Client: The target is a DUF7149 domain-containing protein from Staphylococcus pseudintermedius: MMSKEKLNTKAFQEIIAYYLNERLIYKNLEIKKVIITNGLSWFIIEAKEIEKYFFKNKNLIDLVTKFYNNQLSSNKTDFLYSEVIAPEIDKSIEKGITIAHFDLRHALKQGDKIEIKKII

The starting nanobody, numbered sequentially along its chain, is: QVQLQESGGGLVQAGGSLRLSCATSTHLSDLAYMAWFRQAPGKEREFVAVLRLRLDLTDYANSVKNRFTISRDNAKNTVYLQMNSLKPEDTAVYYCAALRRGSYWGRLENYDNWGQGTQVTVSS

This is the structural model for those sequences.
């Protein structure tokens, strides 16, 4: 699903929404990274990147806050993902958010060696 | 496949007004965004305005803020661009675009469907 060619997936949207909920509702400052993986392909985003591109985005935070207060036209989570989070993911990628990626399939194909490459 | 038809372009003197229309072949409720882009001769196509239909929010390029207004008529499945205080720099072919899914509205590669364009010419 998530790949280097298609980063803006439901998985990415879900983990950003989760991070923002933890920060806004529960005031949780302990999340240091988020990880999206299928066991072989791994995408890792540092909390400082999520703070920079999402939590410090005032318009985004206003919409997310309104969503959790039932002040938008829908309270369905797919609405939050597609209408509110997804556009901001695209913007963050265009602005150069850092996402680390490695793929164990490349290492397995070349024997027991694992290569880790930074993609953004 | 959504079909889009622009109308309302023409020649107008600086300081004048025009209203562009974009009729769609589908209900506006089926779309996430309706947007206007424009392309001046020798320039790249650029974002003008978006109506985020499901949030009922609008956004504008800085160059047209407070002069242009995007709006809709759900019964006619039509979106409008009211252009006031027109300048020669607004001269361009104006394109209507539609997007079914949440994505960044300012990136033209994200749009699923485009109209044929309508010429707006602003004389000094």

Consultant: All structures and binding effects here are computed predictions, not laboratory measurements.

Client: Is the Y33→K variant better, worse, or the same as the starting design for binding the target?

Consultant: Far worse, by prediction. The binder's Y33, in CDR1, only grazes the target's E83 and P87, yet lysine leaves no reliable binding pose. Such light contacts don't explain the loss; the ring may help support the binding loops.

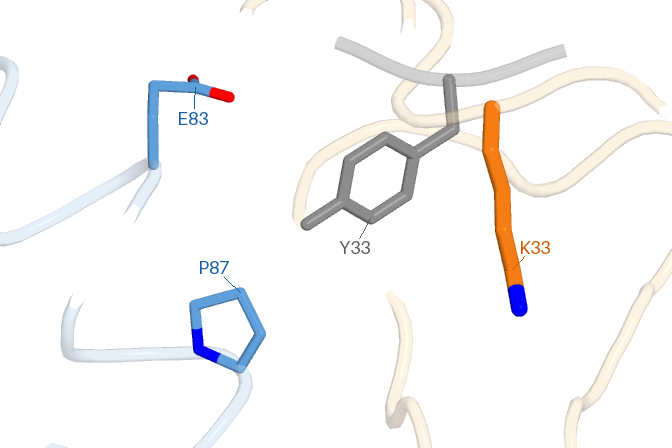
Y33→K near target E83 and P87, with the old side chain gray, the new one orange and target residues blue. The close-ups each come from a single predicted structure, whose polar contacts are dashed; some don't hold up in repeat predictions, and the text doesn't count them.

Client: Give me a call on G102→Y with S103→Y: keep, cut, or indifferent?

Consultant: Cut; predicted binding worsens. In CDR3, G102 lies lightly against the target's S82 and A86, while S103 hydrogen-bonds to target D90. The variant has no dependable pose. Two rings may crowd this helix, but neither can be blamed separately.

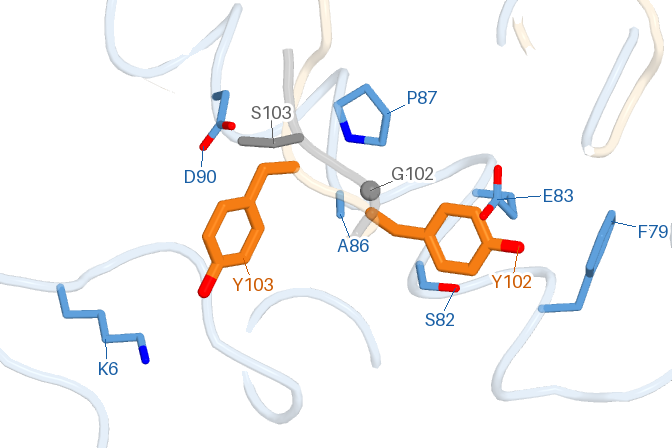
G102→Y and S103→Y laid onto the earlier pose, near target S82, A86 and D90.

Client: Is Y104→N tolerated without loss of affinity?

Consultant: No, predicted affinity is lost. Y104, in CDR3, rests against the target's D90 and K91 and makes a backbone hydrogen bond to D90. Asparagine trades these for a hydrogen bond to target E94. The binder's S103 and W105 gain packing, apparently too little to replace the ring's broad surface.

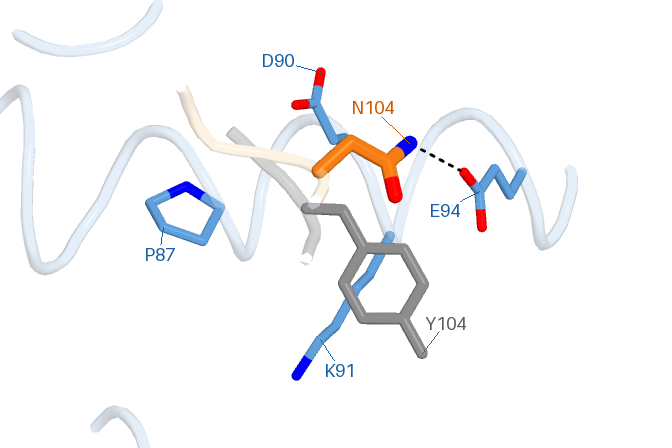
Y104→N beside target D90, K91 and E94.

Client: Suppose someone swapped in Y33→W. Would that be an upgrade for binding?

Consultant: No, a large predicted downgrade. Tyrosine's faint contact with target E83 and P87 gives way to no credible pose. Since lysine and tryptophan both fare badly, the position may need a particular shape rather than just any aromatic ring.

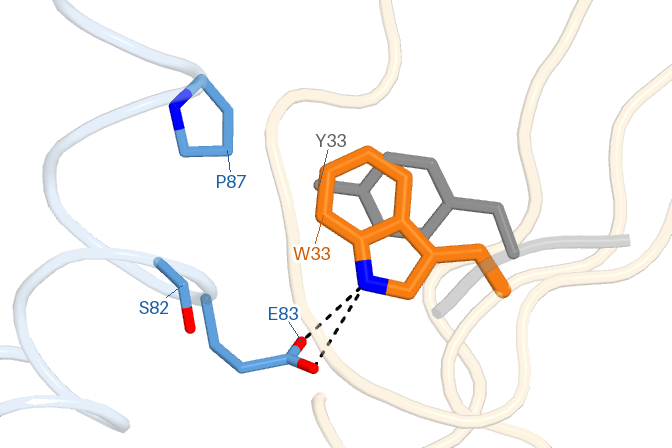
Y33→W near target S82, E83 and P87.

Client: Does R54→K with G106→R compromise binding relative to the running best?

Consultant: No, it's a large predicted improvement, and this becomes the running best. In CDR2, K54 does what arginine did: it hydrogen-bonds through its backbone to target S73, lies against target E83 and forms a salt bridge with it. Position 106, in CDR3, makes no lasting target contact before or after. The contacts therefore don't explain the gain, and this variant can't divide the credit.

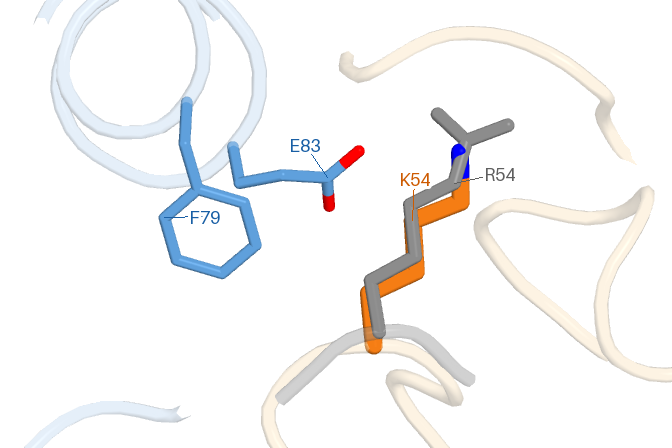
R54→K beside target F79 and E83.

Client: What happens to affinity for the target when S103→E and Y104→N are introduced into the binder?

Consultant: Predicted affinity falls steeply, with no trustworthy pose. In the running best, S103 hydrogen-bonds to target D90, and Y104 covers target D90, K91 and E94. Glutamate near D90 could be repelled just as the ring's packing is removed, though their shares are uncertain.

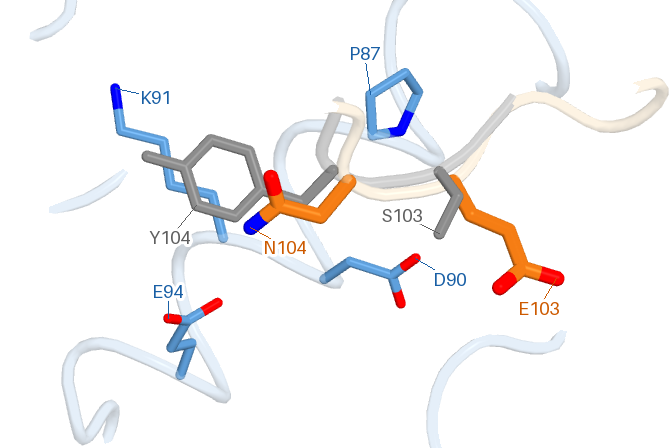
S103→E and Y104→N laid onto the earlier pose, near target D90, K91 and E94.

Client: Is the variant with Y104→R and R107→Y better, worse, or the same as the running best?

Consultant: Far worse in the predictions. Y104 spans the target's D90, K91 and E94, while R107, also in CDR3, only brushes E94 here. Exchanging them leaves no convincing pose, which suggests that the placement of ring and charge matters more than the loop's composition.

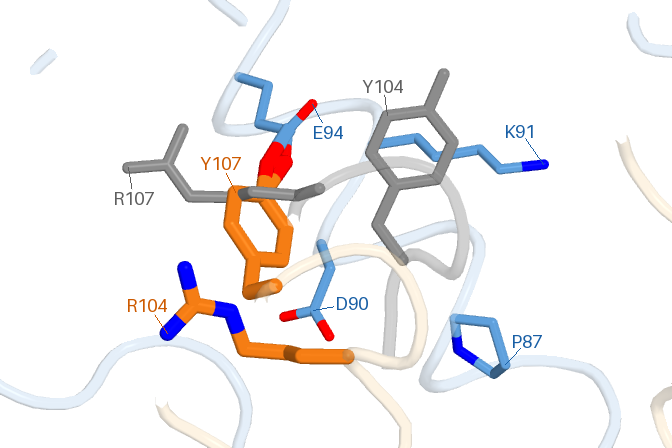
Y104→R and R107→Y near target D90, K91 and E94.

Client: Your call on G102→S: keep, cut, or indifferent?

Consultant: Keep; predicted binding improves. Glycine only skims the target's S82, A86, P87 and D90. Serine nestles against target E83 and hydrogen-bonds to it, although the binder's S103 loses its bond to D90. A small hydroxyl seems well suited to reaching that carboxylate without crowding the helix. The running best now carries R54→K, G106→R and G102→S.

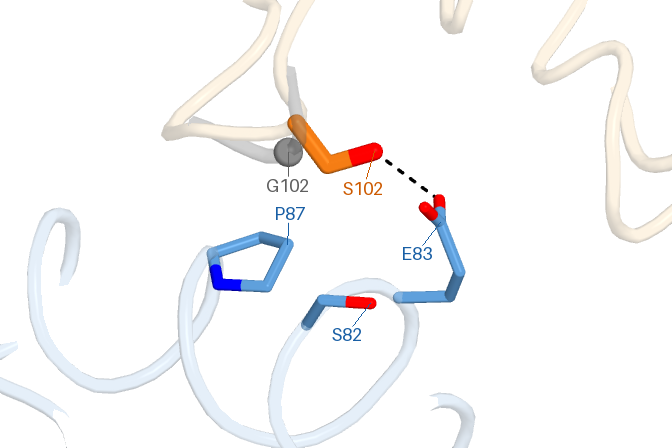
G102→S beside target S82, E83 and P87.

Client: Is Y33→F with R107→Y tolerated without loss of affinity?

Consultant: No, much of the predicted affinity is lost, and the pose shifts. F33 leans on target E83, where tyrosine only grazed P87. Position 107 gives up a salt bridge with target E94, instead touching target K6 and hydrogen-bonding to the backbone of target N8. Despite some new contacts, the binder's K54, L57 and Y104 lose packing against E83, L63 and K91, respectively. Either mutation could be responsible.

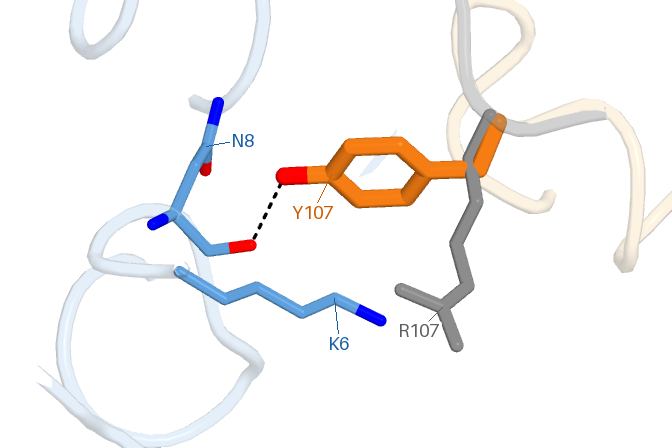
R107→Y near target K6 and N8, with the old binder laid onto the new pose.

Client: Suppose someone swapped in Y104→E. Would that be an upgrade?

Consultant: No, a predicted downgrade. Glutamate keeps the backbone hydrogen bond to target D90 and the packing against K91, but loses the ring's packing against D90 and E94. It also puts a negative charge near E94. Both effects probably outweigh the extra contacts made by the binder's S102 and W105.

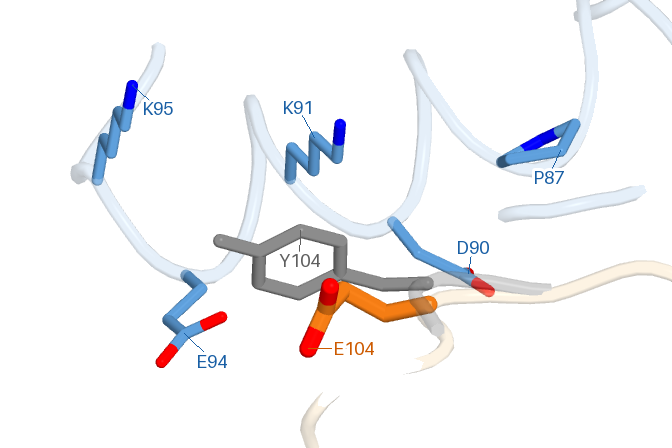
Y104→E among target D90, K91, E94 and K95.

Client: Does Y104→R alone compromise binding relative to the running best?

Consultant: Yes, severely, according to the predictions. Arginine forms a salt bridge with target D90, but tyrosine's packing and backbone bond disappear and the pose shifts. The binder's Y33 and R52 gain contacts with target E83, while K54 stops resting against it and R107 loses its bridge to E94. Charge pairing seems a poor substitute for the ring's fit.

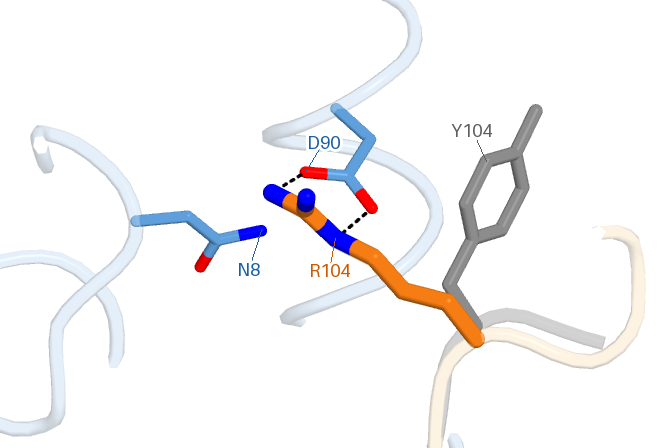
Y104→R near target N8 and D90, with the old binder laid onto the new pose.

Client: What happens to affinity when K54→R is introduced?

Consultant: Predicted affinity holds about steady, so K54 stays. Arginine keeps the backbone bond to target S73 and the packing against E83. It adds a salt bridge to E83 that lysine lacks in the running best, and the binder's S103 regains its bond to D90. Either long, positive side chain appears to serve. That points to G106→R as the likelier source of the earlier gain, perhaps through the shape of CDR3.

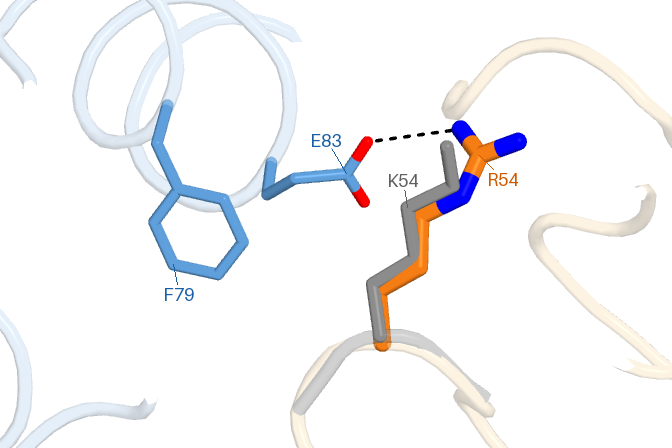
K54→R beside target F79 and E83.

Client: Is the A32→Y variant better, worse, or the same as the running best?

Consultant: It is predicted to be far worse. A32, in CDR1, has no persistent target contact, whereas tyrosine presses against target E83. The binder's S102 loses its hydrogen bond to E83 and bonds to the backbone of target S82, while S103 bonds to D90. The added bulk plausibly disturbs a better arrangement around E83.

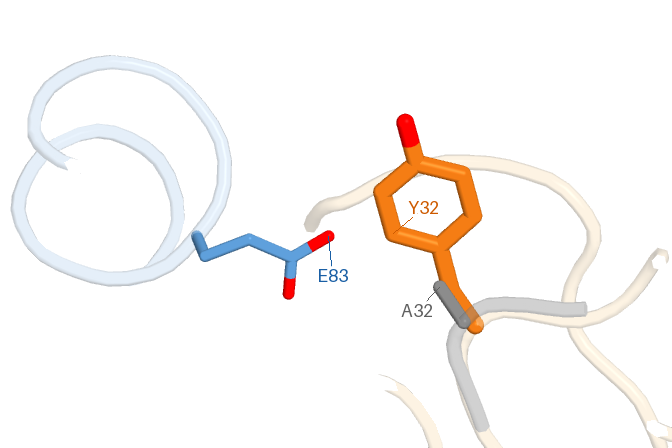
A32→Y beside target E83.

Client: Give me a call on L57→K: keep, cut, or indifferent?

Consultant: Indifferent; predicted binding is about flat, and L57 stays. Both side chains at this CDR2 position lie against target L63, which the binder's L55 also reaches in the variant. Lysine's hydrocarbon stem can presumably stand in for leucine, and its charge near target K66 brings no evident net cost.

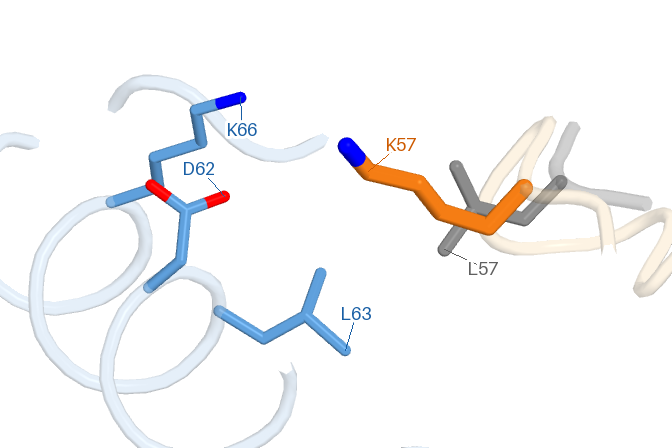
L57→K near target D62, L63 and K66.

Client: Is L55→Q with S102→Y tolerated without loss of affinity?

Consultant: No, predicted affinity drops, and the binder sits in a different pose. L55, in CDR2, fits against the target's L72, F79, E83 and V84; glutamine keeps only F79 and hydrogen-bonds to target S73. Y102 trades serine's hold on E83 for packing against target D78 and F79. Poorer cover of a largely hydrophobic patch and the lost E83 bond could each contribute.

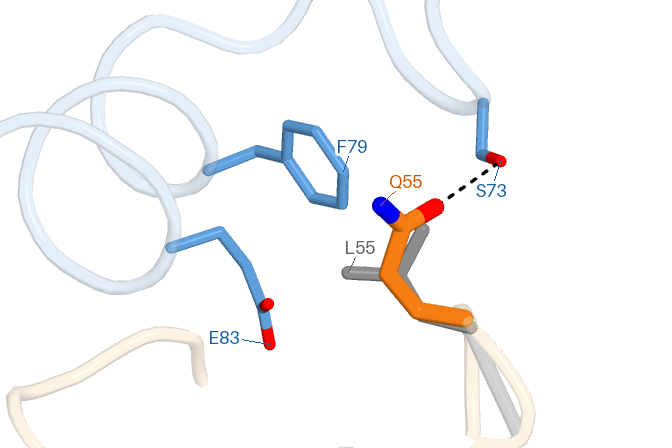
L55→Q near target S73, F79 and E83, with the old binder laid onto the new pose.

Client: Suppose someone swapped in S102→Q and Y104→E. Would that be an upgrade?

Consultant: No, a large predicted downgrade, with no reliable pose. The pair replaces both the serine bonded to target E83 and the ring spanning target D90, K91 and E94. Y104→E alone is milder, so the longer glutamine probably adds to the damage, at least in this combination.

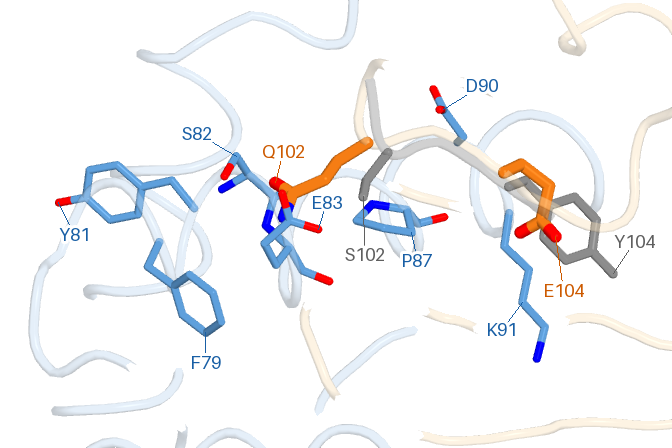
S102→Q and Y104→E laid onto the earlier pose, near target E83, D90 and K91.

Client: Does Y104→K compromise binding relative to the running best?

Consultant: Yes, it's predicted to compromise it heavily. Lysine scarcely reaches target D90, losing tyrosine's backbone bond and broad packing. The pose shifts, with the same trade as for arginine: the binder's Y33 and R52 gain contacts with target E83, while K54 loses its packing there and R107 its bridge to E94. The missing ring is the likely common thread at position 104.

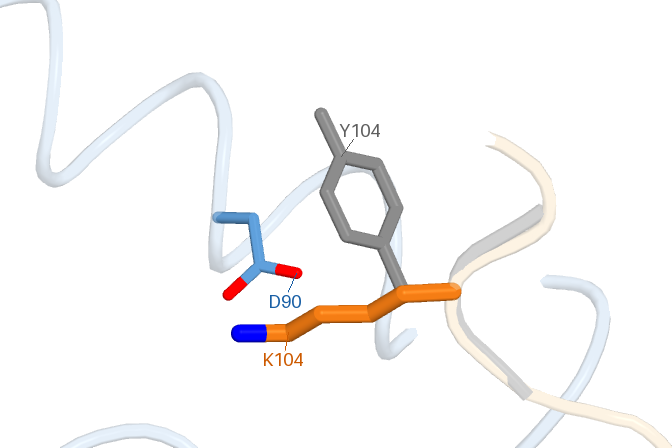
Y104→K near target D90, with the old binder laid onto the new pose.

Client: Which design comes out best overall?

Consultant: The one carrying R54→K, G102→S and G106→R, with a confidently modelled interface and far better predicted binding than the start: QVQLQESGGGLVQAGGSLRLSCATSTHLSDLAYMAWFRQAPGKEREFVAVLRLKLDLTDYANSVKNRFTISRDNAKNTVYLQMNSLKPEDTAVYYCAALRRSSYWRRLENYDNWGQGTQVTVSS

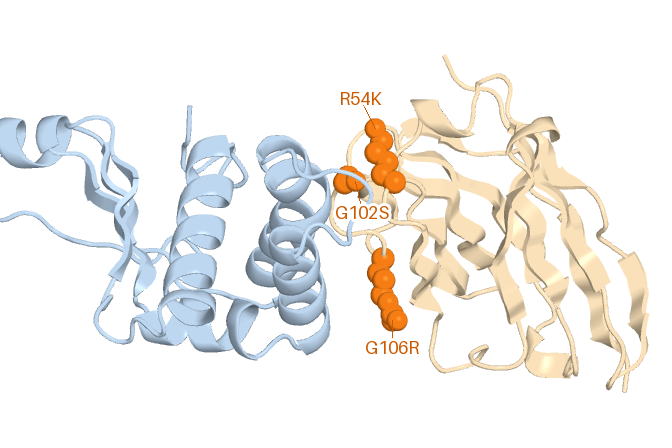
The final complex, with the target pale blue, the binder pale orange and side chains that differ from the start as orange spheres.

Client: What does this target want from a binder?

Consultant: The predictions favor a close fit along the target's helical surface from F79 to E94. Around target E83, they favor a small hydrogen-bonding serine at binder position 102 and lysine or arginine at 54, with R52 bonding to E83's backbone. The binder's L55 covers the hydrophobic patch of L72, F79 and V84, while leucine or lysine at 57 meets L63.

Farther along, they favor tyrosine at binder position 104 across D90, K91 and E94, with W105 against P87 and R107 paired with E94. R52 and W105 are never varied, and L55 and R107 change only alongside other mutations, so their requirements are less certain. R106 looks worth retaining despite having no steady target contact.

The predictions argue against replacing the binder's Y33, putting a bulky ring at 32, or trading Y104 for a charged or small polar side chain. Large residues at 102 and 103 also look unpromising, though they appear only in pairs of mutations. A new salt bridge or hydrogen bond is not expected to help if it costs the packing already there.